# Fitting a helical minibinder to a C-type lysozyme inhibitor domain

A phenylalanine on a short helix is the landmark of this site, with a tryptophan and an arginine farther along the chain. The target is a C-type lysozyme inhibitor domain-containing protein from Sphingomonadaceae, possibly shown here as a single domain, and the binder has 88 residues.

Target sequence: MTALAVLAACVPAPPQVPPSVPRPAPSQQPQPPAPPPANWQDAPQTPGDWRMTAPGAATFANGLVTLRCNRQAGTVTLTRTGSASSPALVVRTSDTARTLAASAGATGLSVDIPARDSLLDAMAFSKGRFALEAPGTATLYVPSWTEVSRVVQDCR

Starting binder: GPSARYLERLRERLELHRGDDPDDPAVQKIIDNVKWQAAEEVHGEEVRRLAKEESKQTGESVASIKAKYYEQEAAESVQAAIDILREQ

The predicted pose of the binder on its target:
Amino acid sequence: MTALAVLAACVPAPPQVPPSVPRPAPSQQPQPPAPPPANWQDAPQTPGDWRMTAPGAATFANGLVTLRCNRQAGTVTLTRTGSASSPALVVRTSDTARTLAASAGATGLSVDIPARDSLLDAMAFSKGRFALEAPGTATLYVPSWTEVSRVVQDCR
Amino acid sequence: GPSARYLERLRERLELHRGDDPDDPAVQKIIDNVKWQAAEEVHGEEVRRLAKEESKQTGESVASIKAKYYEQEAAESVQAAIDILREQ
Repeated sequence: MTALAVLAACVPAPPQVPPSVPRPAPSQQPQPPAPPPANWQDAPQTPGDWRMTAPGAATFANGLVTLRCNRQAGTVTLTRTGSASSPALVVRTSDTARTLAASAGATGLSVDIPARDSLLDAMAFSKGRFALEAPGTATLYVPSWTEVSRVVQDCR
Repeated sequence: GPSARYLERLRERLELHRGDDPDDPAVQKIIDNVKWQAAEEVHGEEVRRLAKEESKQTGESVASIKAKYYEQEAAESVQAAIDILREQ
């Protein structure tokens, strides 16, 4: 008796064929950010404070979010803790939102932003807060305190 | 004029920028942002509650209502912010 006749458990009609779908074009470019939700600026602020940890470096909520100037590279490194389901980080501000390709590490996501990029100004001057969205994690609503502008100015 | 609690918070948030030139347009944007932040930190919980209630009754956006609550104190604090930056 062919032992494989009981294959009902081994190959449940799960899709064994490649999808004949239009393959989603792999996007090498960041997708345009969705419009901000109408109520995101009213969401409760994520608990915590900013602190400067060194010249040109600051941490929010004891490392939940960090900003660090890399003068040799001419960039500001933004990190956010959390196990994101993909390496994308949306930065949402009062003026604009941008999706950044991130590096995934052991504790979360990291992006390098050119020191003169207007996104850094948008973060520092966002009314009240900016948001950090990473797939599969809770959105962080981070206050736009002067530690942000201090790091940015130190990097320019 | 601005309340003492607001001015104390304004000073705390501007500390990192003491010595910066208040005539620099980038510094002016920092000052504007700090005035908003000081208002949010001092008044924000109560103002948010009041603004949501008013928005339900009038249809005006919560953001627009909050701006009205903060507008006078922020406008009256411009010289105080400049003076803070110029203290050495």

Nothing was measured: every structure and outcome here was computed by a predictive model.

At the start, the binder's second helix lay against the target's Phe125 and Trp145, while the preceding loop met the target helix bearing Thr146, Ser149 and Arg150. Each mutant was compared with the parent sequence, meaning the best design up to that point.

## 1. Ile30Leu

Ile30, on the binder's second helix, packed against the target's Phe125 and Ser149. With leucine in its place, predicted affinity fell sharply. The binder shifted, Leu30 rested on Thr146 instead, and the binder's Leu16 lost its packing on Arg150, although its His17 gained a hydrogen bond to the Thr146 backbone. The two isomers are similarly hydrophobic, so the position of the branch probably mattered.

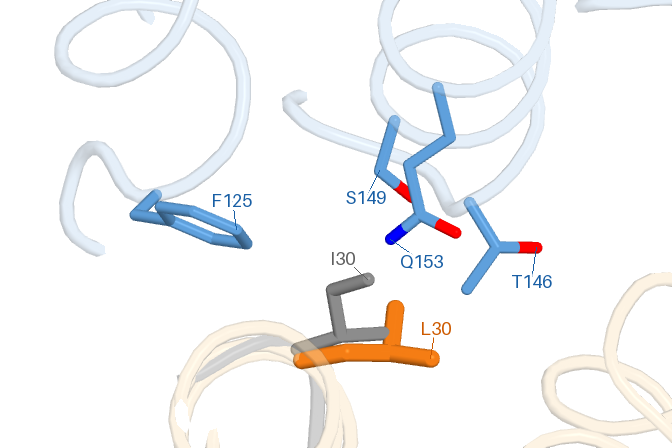
Ile30Leu beside the target's Phe125, Thr146, Ser149 and Gln153, with the old side chain gray, the new one orange and target residues blue. In every panel, a dashed line is a polar contact in that particular model; only those that persist from model to model count as bonds in the text.

## 2. Ala63Trp

Ala63, on the binder's third helix, had no lasting contact with the target. Swapping in tryptophan left predicted binding essentially unchanged. The ring reached the target's Gln41 and Lys127, the binder's His17 hydrogen-bonded to Gln153, and its Arg48 no longer lay near the like-charged target Arg129. These changes brought no net gain, and alanine stayed.

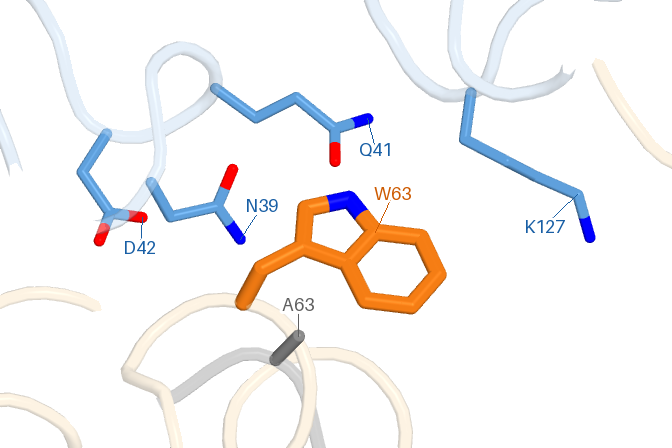
Ala63Trp with the target's Asn39, Gln41, Asp42 and Lys127.

## 3. Ile30His

Histidine replaced the isoleucine that lay against the target's Phe125 and Ser149. The calculation strongly disfavored this mutant and could not place it reliably. A flat, polar ring was presumably a poor substitute for a compact, branched hydrocarbon, again suggesting a demanding fit.

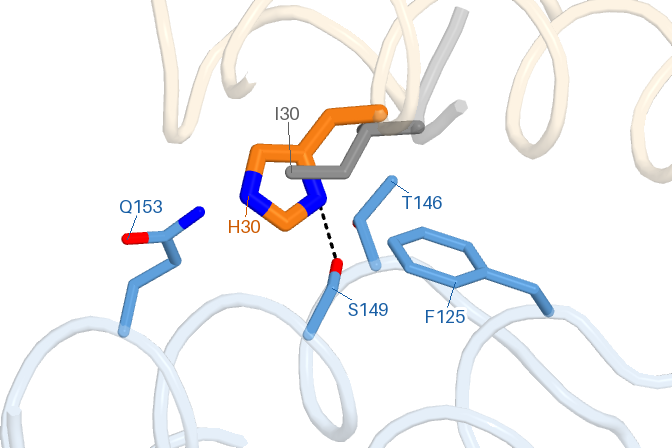
Ile30His with the target's Phe125, Thr146, Ser149 and Gln153.

## 4. Trp36Tyr

Trp36, on the second helix, leaned on Lys127 in a target loop. Predicted binding was improved by tyrosine, and this mutant became the parent sequence. The smaller ring still packed on Lys127, whose long aliphatic stem suits an aromatic partner. The binder's Arg48 also lost its proximity to the target's Arg129, but that had happened in mutant 2 without benefit, so the contacts left the gain largely unexplained.

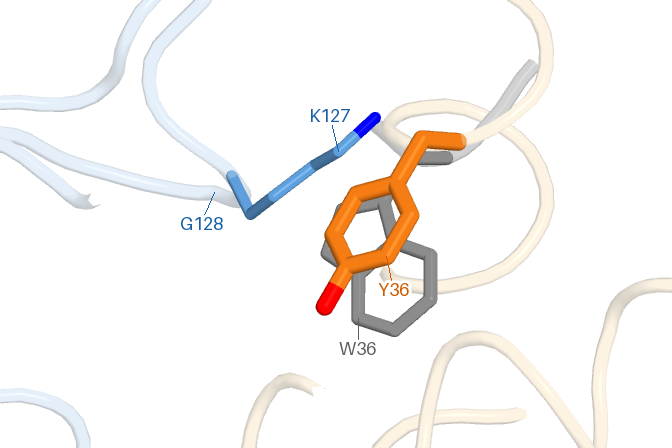
Trp36Tyr with the target's Lys127 and Gly128.

## 5. Arg18Pro

Arg18 sat in the binder's loop after the first helix and made no persistent target contact. Proline there was predicted to destabilize the complex severely, and no dependable binding arrangement emerged. Proline restricts the backbone and removes an amide hydrogen, which may have distorted the loop that presented Leu16, His17 and Asp20 to the target's Arg150.

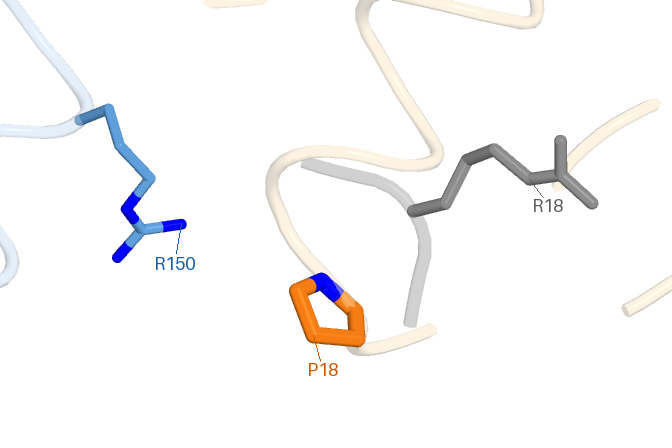
Arg18Pro, overlaid on the earlier design's pose, with the target's Arg150.

## 6. Ala63Trp

With Tyr36 in the parent sequence, Ala63 still stood clear of the target and was again swapped for tryptophan. Predicted affinity stayed about level. Trp63 packed on the target's Lys127 and Gly128, while the binder's Tyr36 lost Lys127. One aromatic contact seemed to have been traded for another, and the swap was not kept.

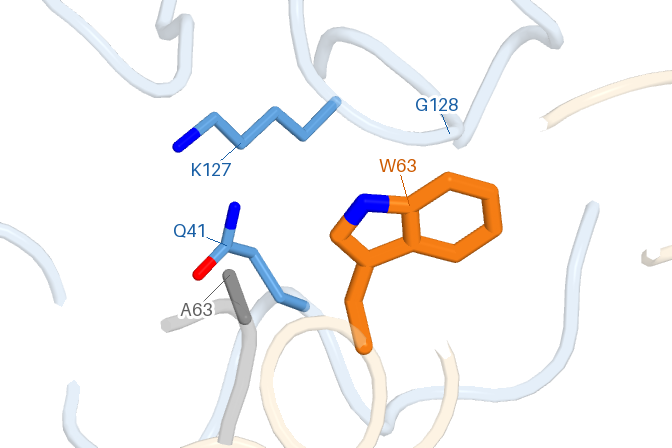
Ala63Trp with the target's Gln41, Lys127 and Gly128.

## 7. Leu16Asn

Leu16, in the binder's loop, nestled against the target's Met52, Glu147 and Arg150. Asparagine greatly reduced predicted binding and left the binder's placement uncertain. Methionine and the carbon stems of glutamate and arginine can form a greasy patch despite the charged tips, and a short amide probably covered it poorly.

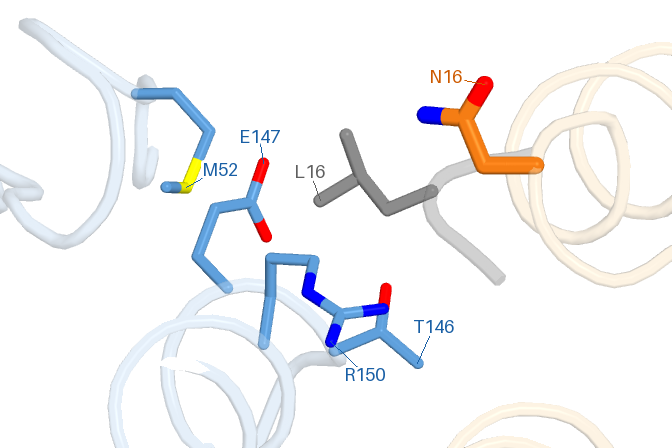
Leu16Asn, overlaid on the earlier design's pose, with the target's Met52, Thr146, Glu147 and Arg150.

## 8. Leu16Ser

Serine took the place of the same leucine, which rested on the target's Met52, Glu147 and Arg150. Predicted affinity fell steeply, and the model settled on no trustworthy pose. Smaller still than asparagine, serine likely lacked both the reach and the nonpolar surface to fill the space.

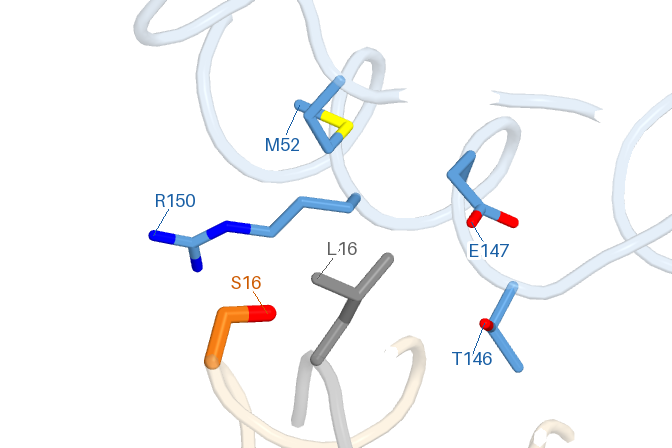
Leu16Ser with the target's Met52, Thr146, Glu147 and Arg150.

## 9. Ala26Phe

Ala26, on the second helix, only grazed the target's Phe125 and Gln153. The calculation favored phenylalanine, which joined Tyr36 in the parent sequence. The ring packed on Phe125, Ser149, Val152 and Gln153, apparently filling a largely nonpolar space between two target helices that a methyl group had left open. Around it, the binder's His17 gained a hydrogen bond to Gln153, and its Ile30 gave up packing on that residue.

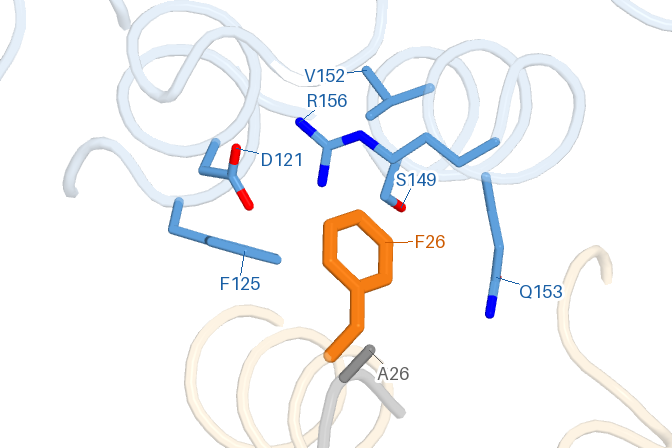
Ala26Phe with the target's Asp121, Phe125, Ser149, Val152, Gln153 and Arg156.

## 10. Arg13Tyr

Arg13, on the binder's first helix, lay against the target's Trp145 and hydrogen-bonded to Thr146 through its own backbone. Tyrosine reduced predicted binding. The backbone bond survived, but the packing on Trp145 did not. Lost positive charge or the stiffness of the ring may also have contributed.

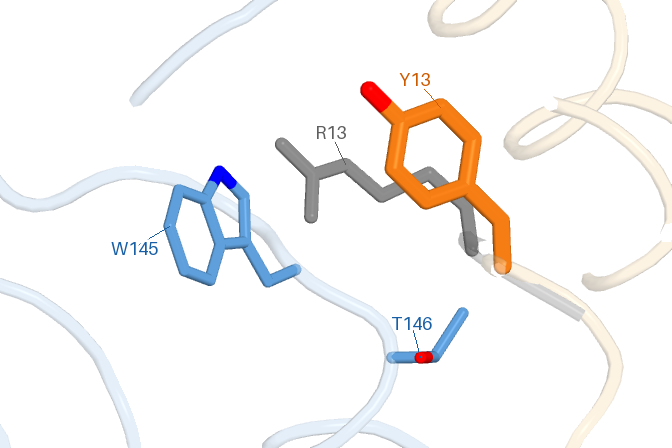
Arg13Tyr with the target's Trp145 and Thr146.

## 11. Ala63Trp

The parent sequence now carried Ala26Phe/Trp36Tyr, and Ala63, still without a regular target partner, was swapped for tryptophan. Predicted affinity rose, and the swap was carried forward. As in mutant 6, Trp63 packed on the target's Lys127 and Gly128 while Tyr36 lost Lys127. This time the binder's Val62 also packed on the target's Asp42 and hydrogen-bonded to it through the valine backbone. Phe26 may have seated the binder so that the third helix could engage more fully, making the value of this swap depend on its background.

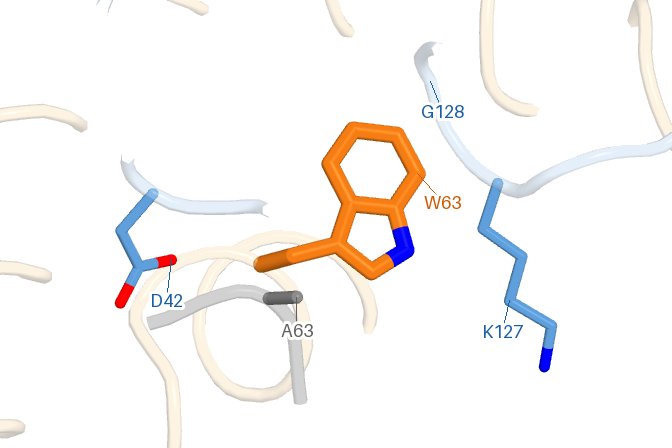
Ala63Trp, with the old binder overlaid on the new pose, beside the target's Asp42, Lys127 and Gly128.

## 12. Arg13Lys

Lysine replaced the arginine that packed on the target's Trp145 and made a backbone hydrogen bond to Thr146. Predicted binding was practically unchanged, and arginine was retained. Like tyrosine, lysine kept the backbone bond and lost the Trp145 packing, so that loss alone could not explain the tyrosine result. A flexible, positively charged side chain was more plausibly what suited this position.

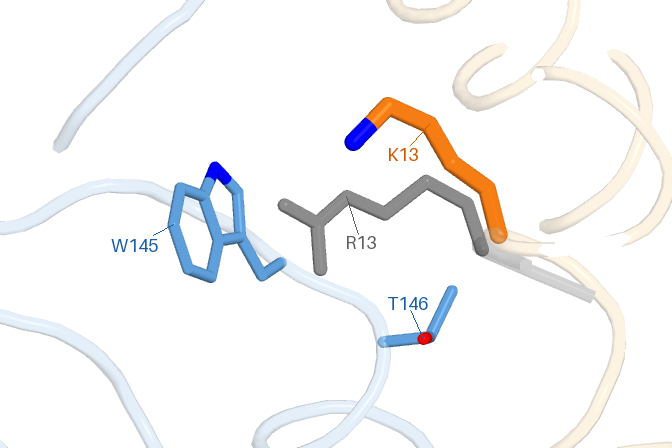
Arg13Lys with the target's Trp145 and Thr146.

## 13. Phe26Asn

Phe26 sat among the target's Phe125, Ser149, Val152 and Gln153. Swapping it for asparagine was predicted to destabilize the complex. Asn26 merely brushed Phe125 and Gln153, much as alanine had, supporting the inference that the space called for nonpolar bulk.

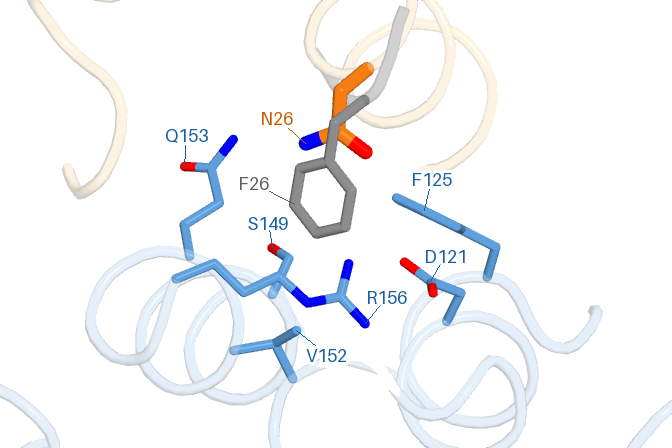
Phe26Asn with the target's Asp121, Phe125, Ser149, Val152, Gln153 and Arg156.

## 14. Glu41Asn

Glu41, on the second helix, had hydrogen-bonded to the target's Trp145 at the start but only skimmed it in the current parent sequence. Asparagine there caused a large fall in predicted affinity. Asn41 held no target contact, the binder's Val62 lost Asp42, and its Trp63 lost Gly128. New contacts from the binder's Arg13 to Thr146, Tyr36 to Lys127 and Gln37 to Trp145 did not compensate. Glu41's own faint contact could hardly explain this; asparagine, a poorer helix former with no charge, may have altered how the binder's helices sat together.

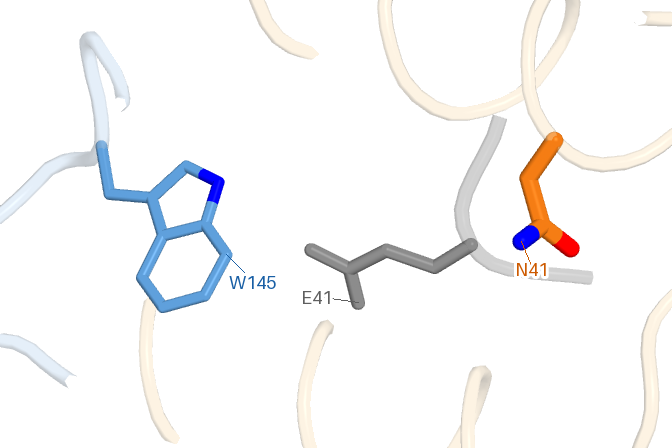
Glu41Asn with the target's Trp145.

## 15. Leu16Gly

Besides packing on the target's Met52, Glu147 and Arg150, Leu16 hydrogen-bonded to Arg150 through its backbone. Glycine was heavily disfavored by the calculation. Only the backbone bond remained, suggesting that it could not stand in for side-chain packing. Glycine may also have loosened the loop.

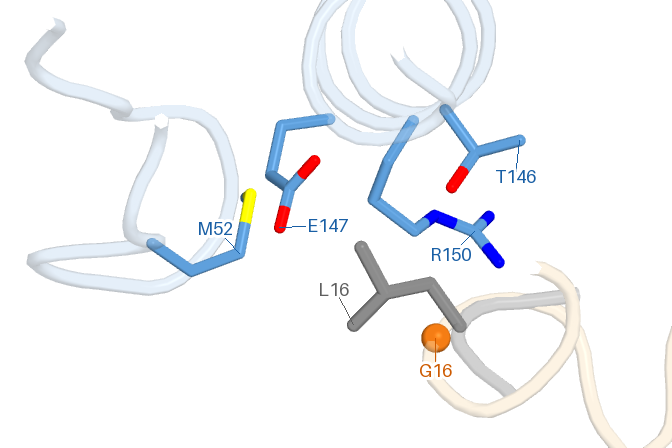
Leu16Gly with the target's Met52, Thr146, Glu147 and Arg150.

## 16. Leu16Gln

Glutamine was swapped for the leucine lodged against the target's Met52, Glu147 and Arg150. Predicted binding was reduced, though less drastically than with asparagine, serine or glycine. Gln16 packed on Thr146, Glu147 and Arg150, hydrogen-bonded to Glu147 and kept the backbone bond to Arg150. It missed Met52, however, and the binder's Asn33 lost its bond to the Ser144 backbone. The longer chain probably recovered some packing without matching leucine's hydrophobic tip.

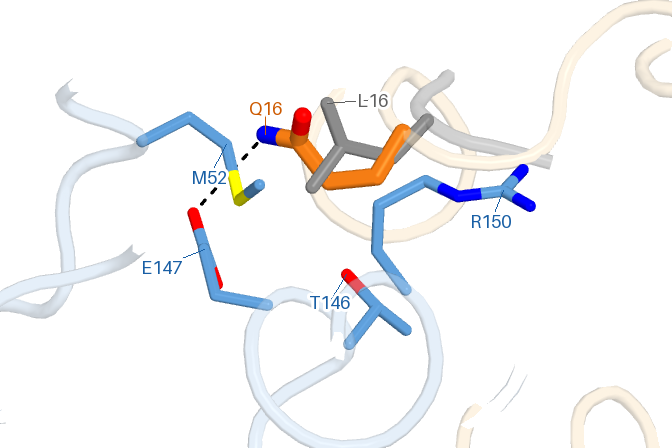
Leu16Gln with the target's Met52, Thr146, Glu147 and Arg150.

## The resulting design and what the target wants

The best design was mutant 11, carrying Ala26Phe/Trp36Tyr/Ala63Trp. Its predicted binding was greatly improved over the start, and its interface was modelled with confidence.

Final binder: GPSARYLERLRERLELHRGDDPDDPFVQKIIDNVKYQAAEEVHGEEVRRLAKEESKQTGESVWSIKAKYYEQEAAESVQAAIDILREQ

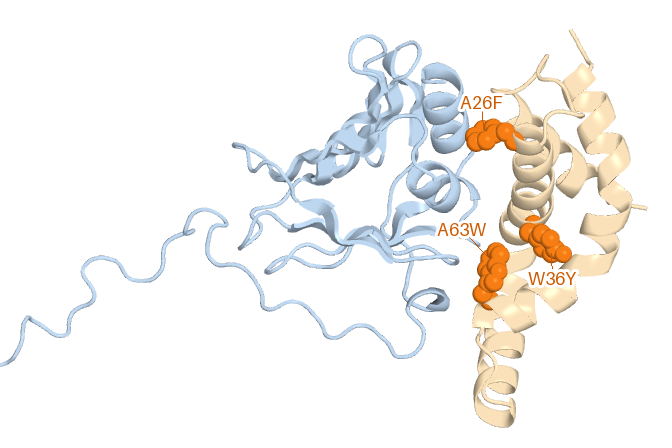
The whole final complex, with the target pale blue, the binder pale orange and the side chains that differ from the start as orange spheres.

The predictions favored well-fitted hydrophobic side chains at three binder positions: leucine at 16 against the target's Met52, Glu147 and Arg150; phenylalanine at 26 between Phe125 and Val152; and isoleucine at 30 against Phe125 and Ser149. Tryptophan at 63, on the target's Lys127 and Gly128, helped only once Phe26 was present. Tyrosine was preferred to tryptophan at 36, though it no longer packed on Lys127 in the final model. Position 13 accepted either arginine or lysine.

Polar contacts surrounded this core. The binder's His17 hydrogen-bonded to Thr146, Ser149 and Gln153, its Asp20 formed a salt bridge with Arg150, and its Asn33 and Gln37 bonded to the target backbone at Ser144, with Asn33 also reaching Ala124. None of these binder residues was swapped, so their importance remained untested.

The calculation disfavored small or polar residues at 16 and 26, leucine or histidine at 30, and tyrosine at 13. It also strongly disfavored proline at 18 and asparagine at 41, a warning that residues with little or no target contact may still hold the interface in shape.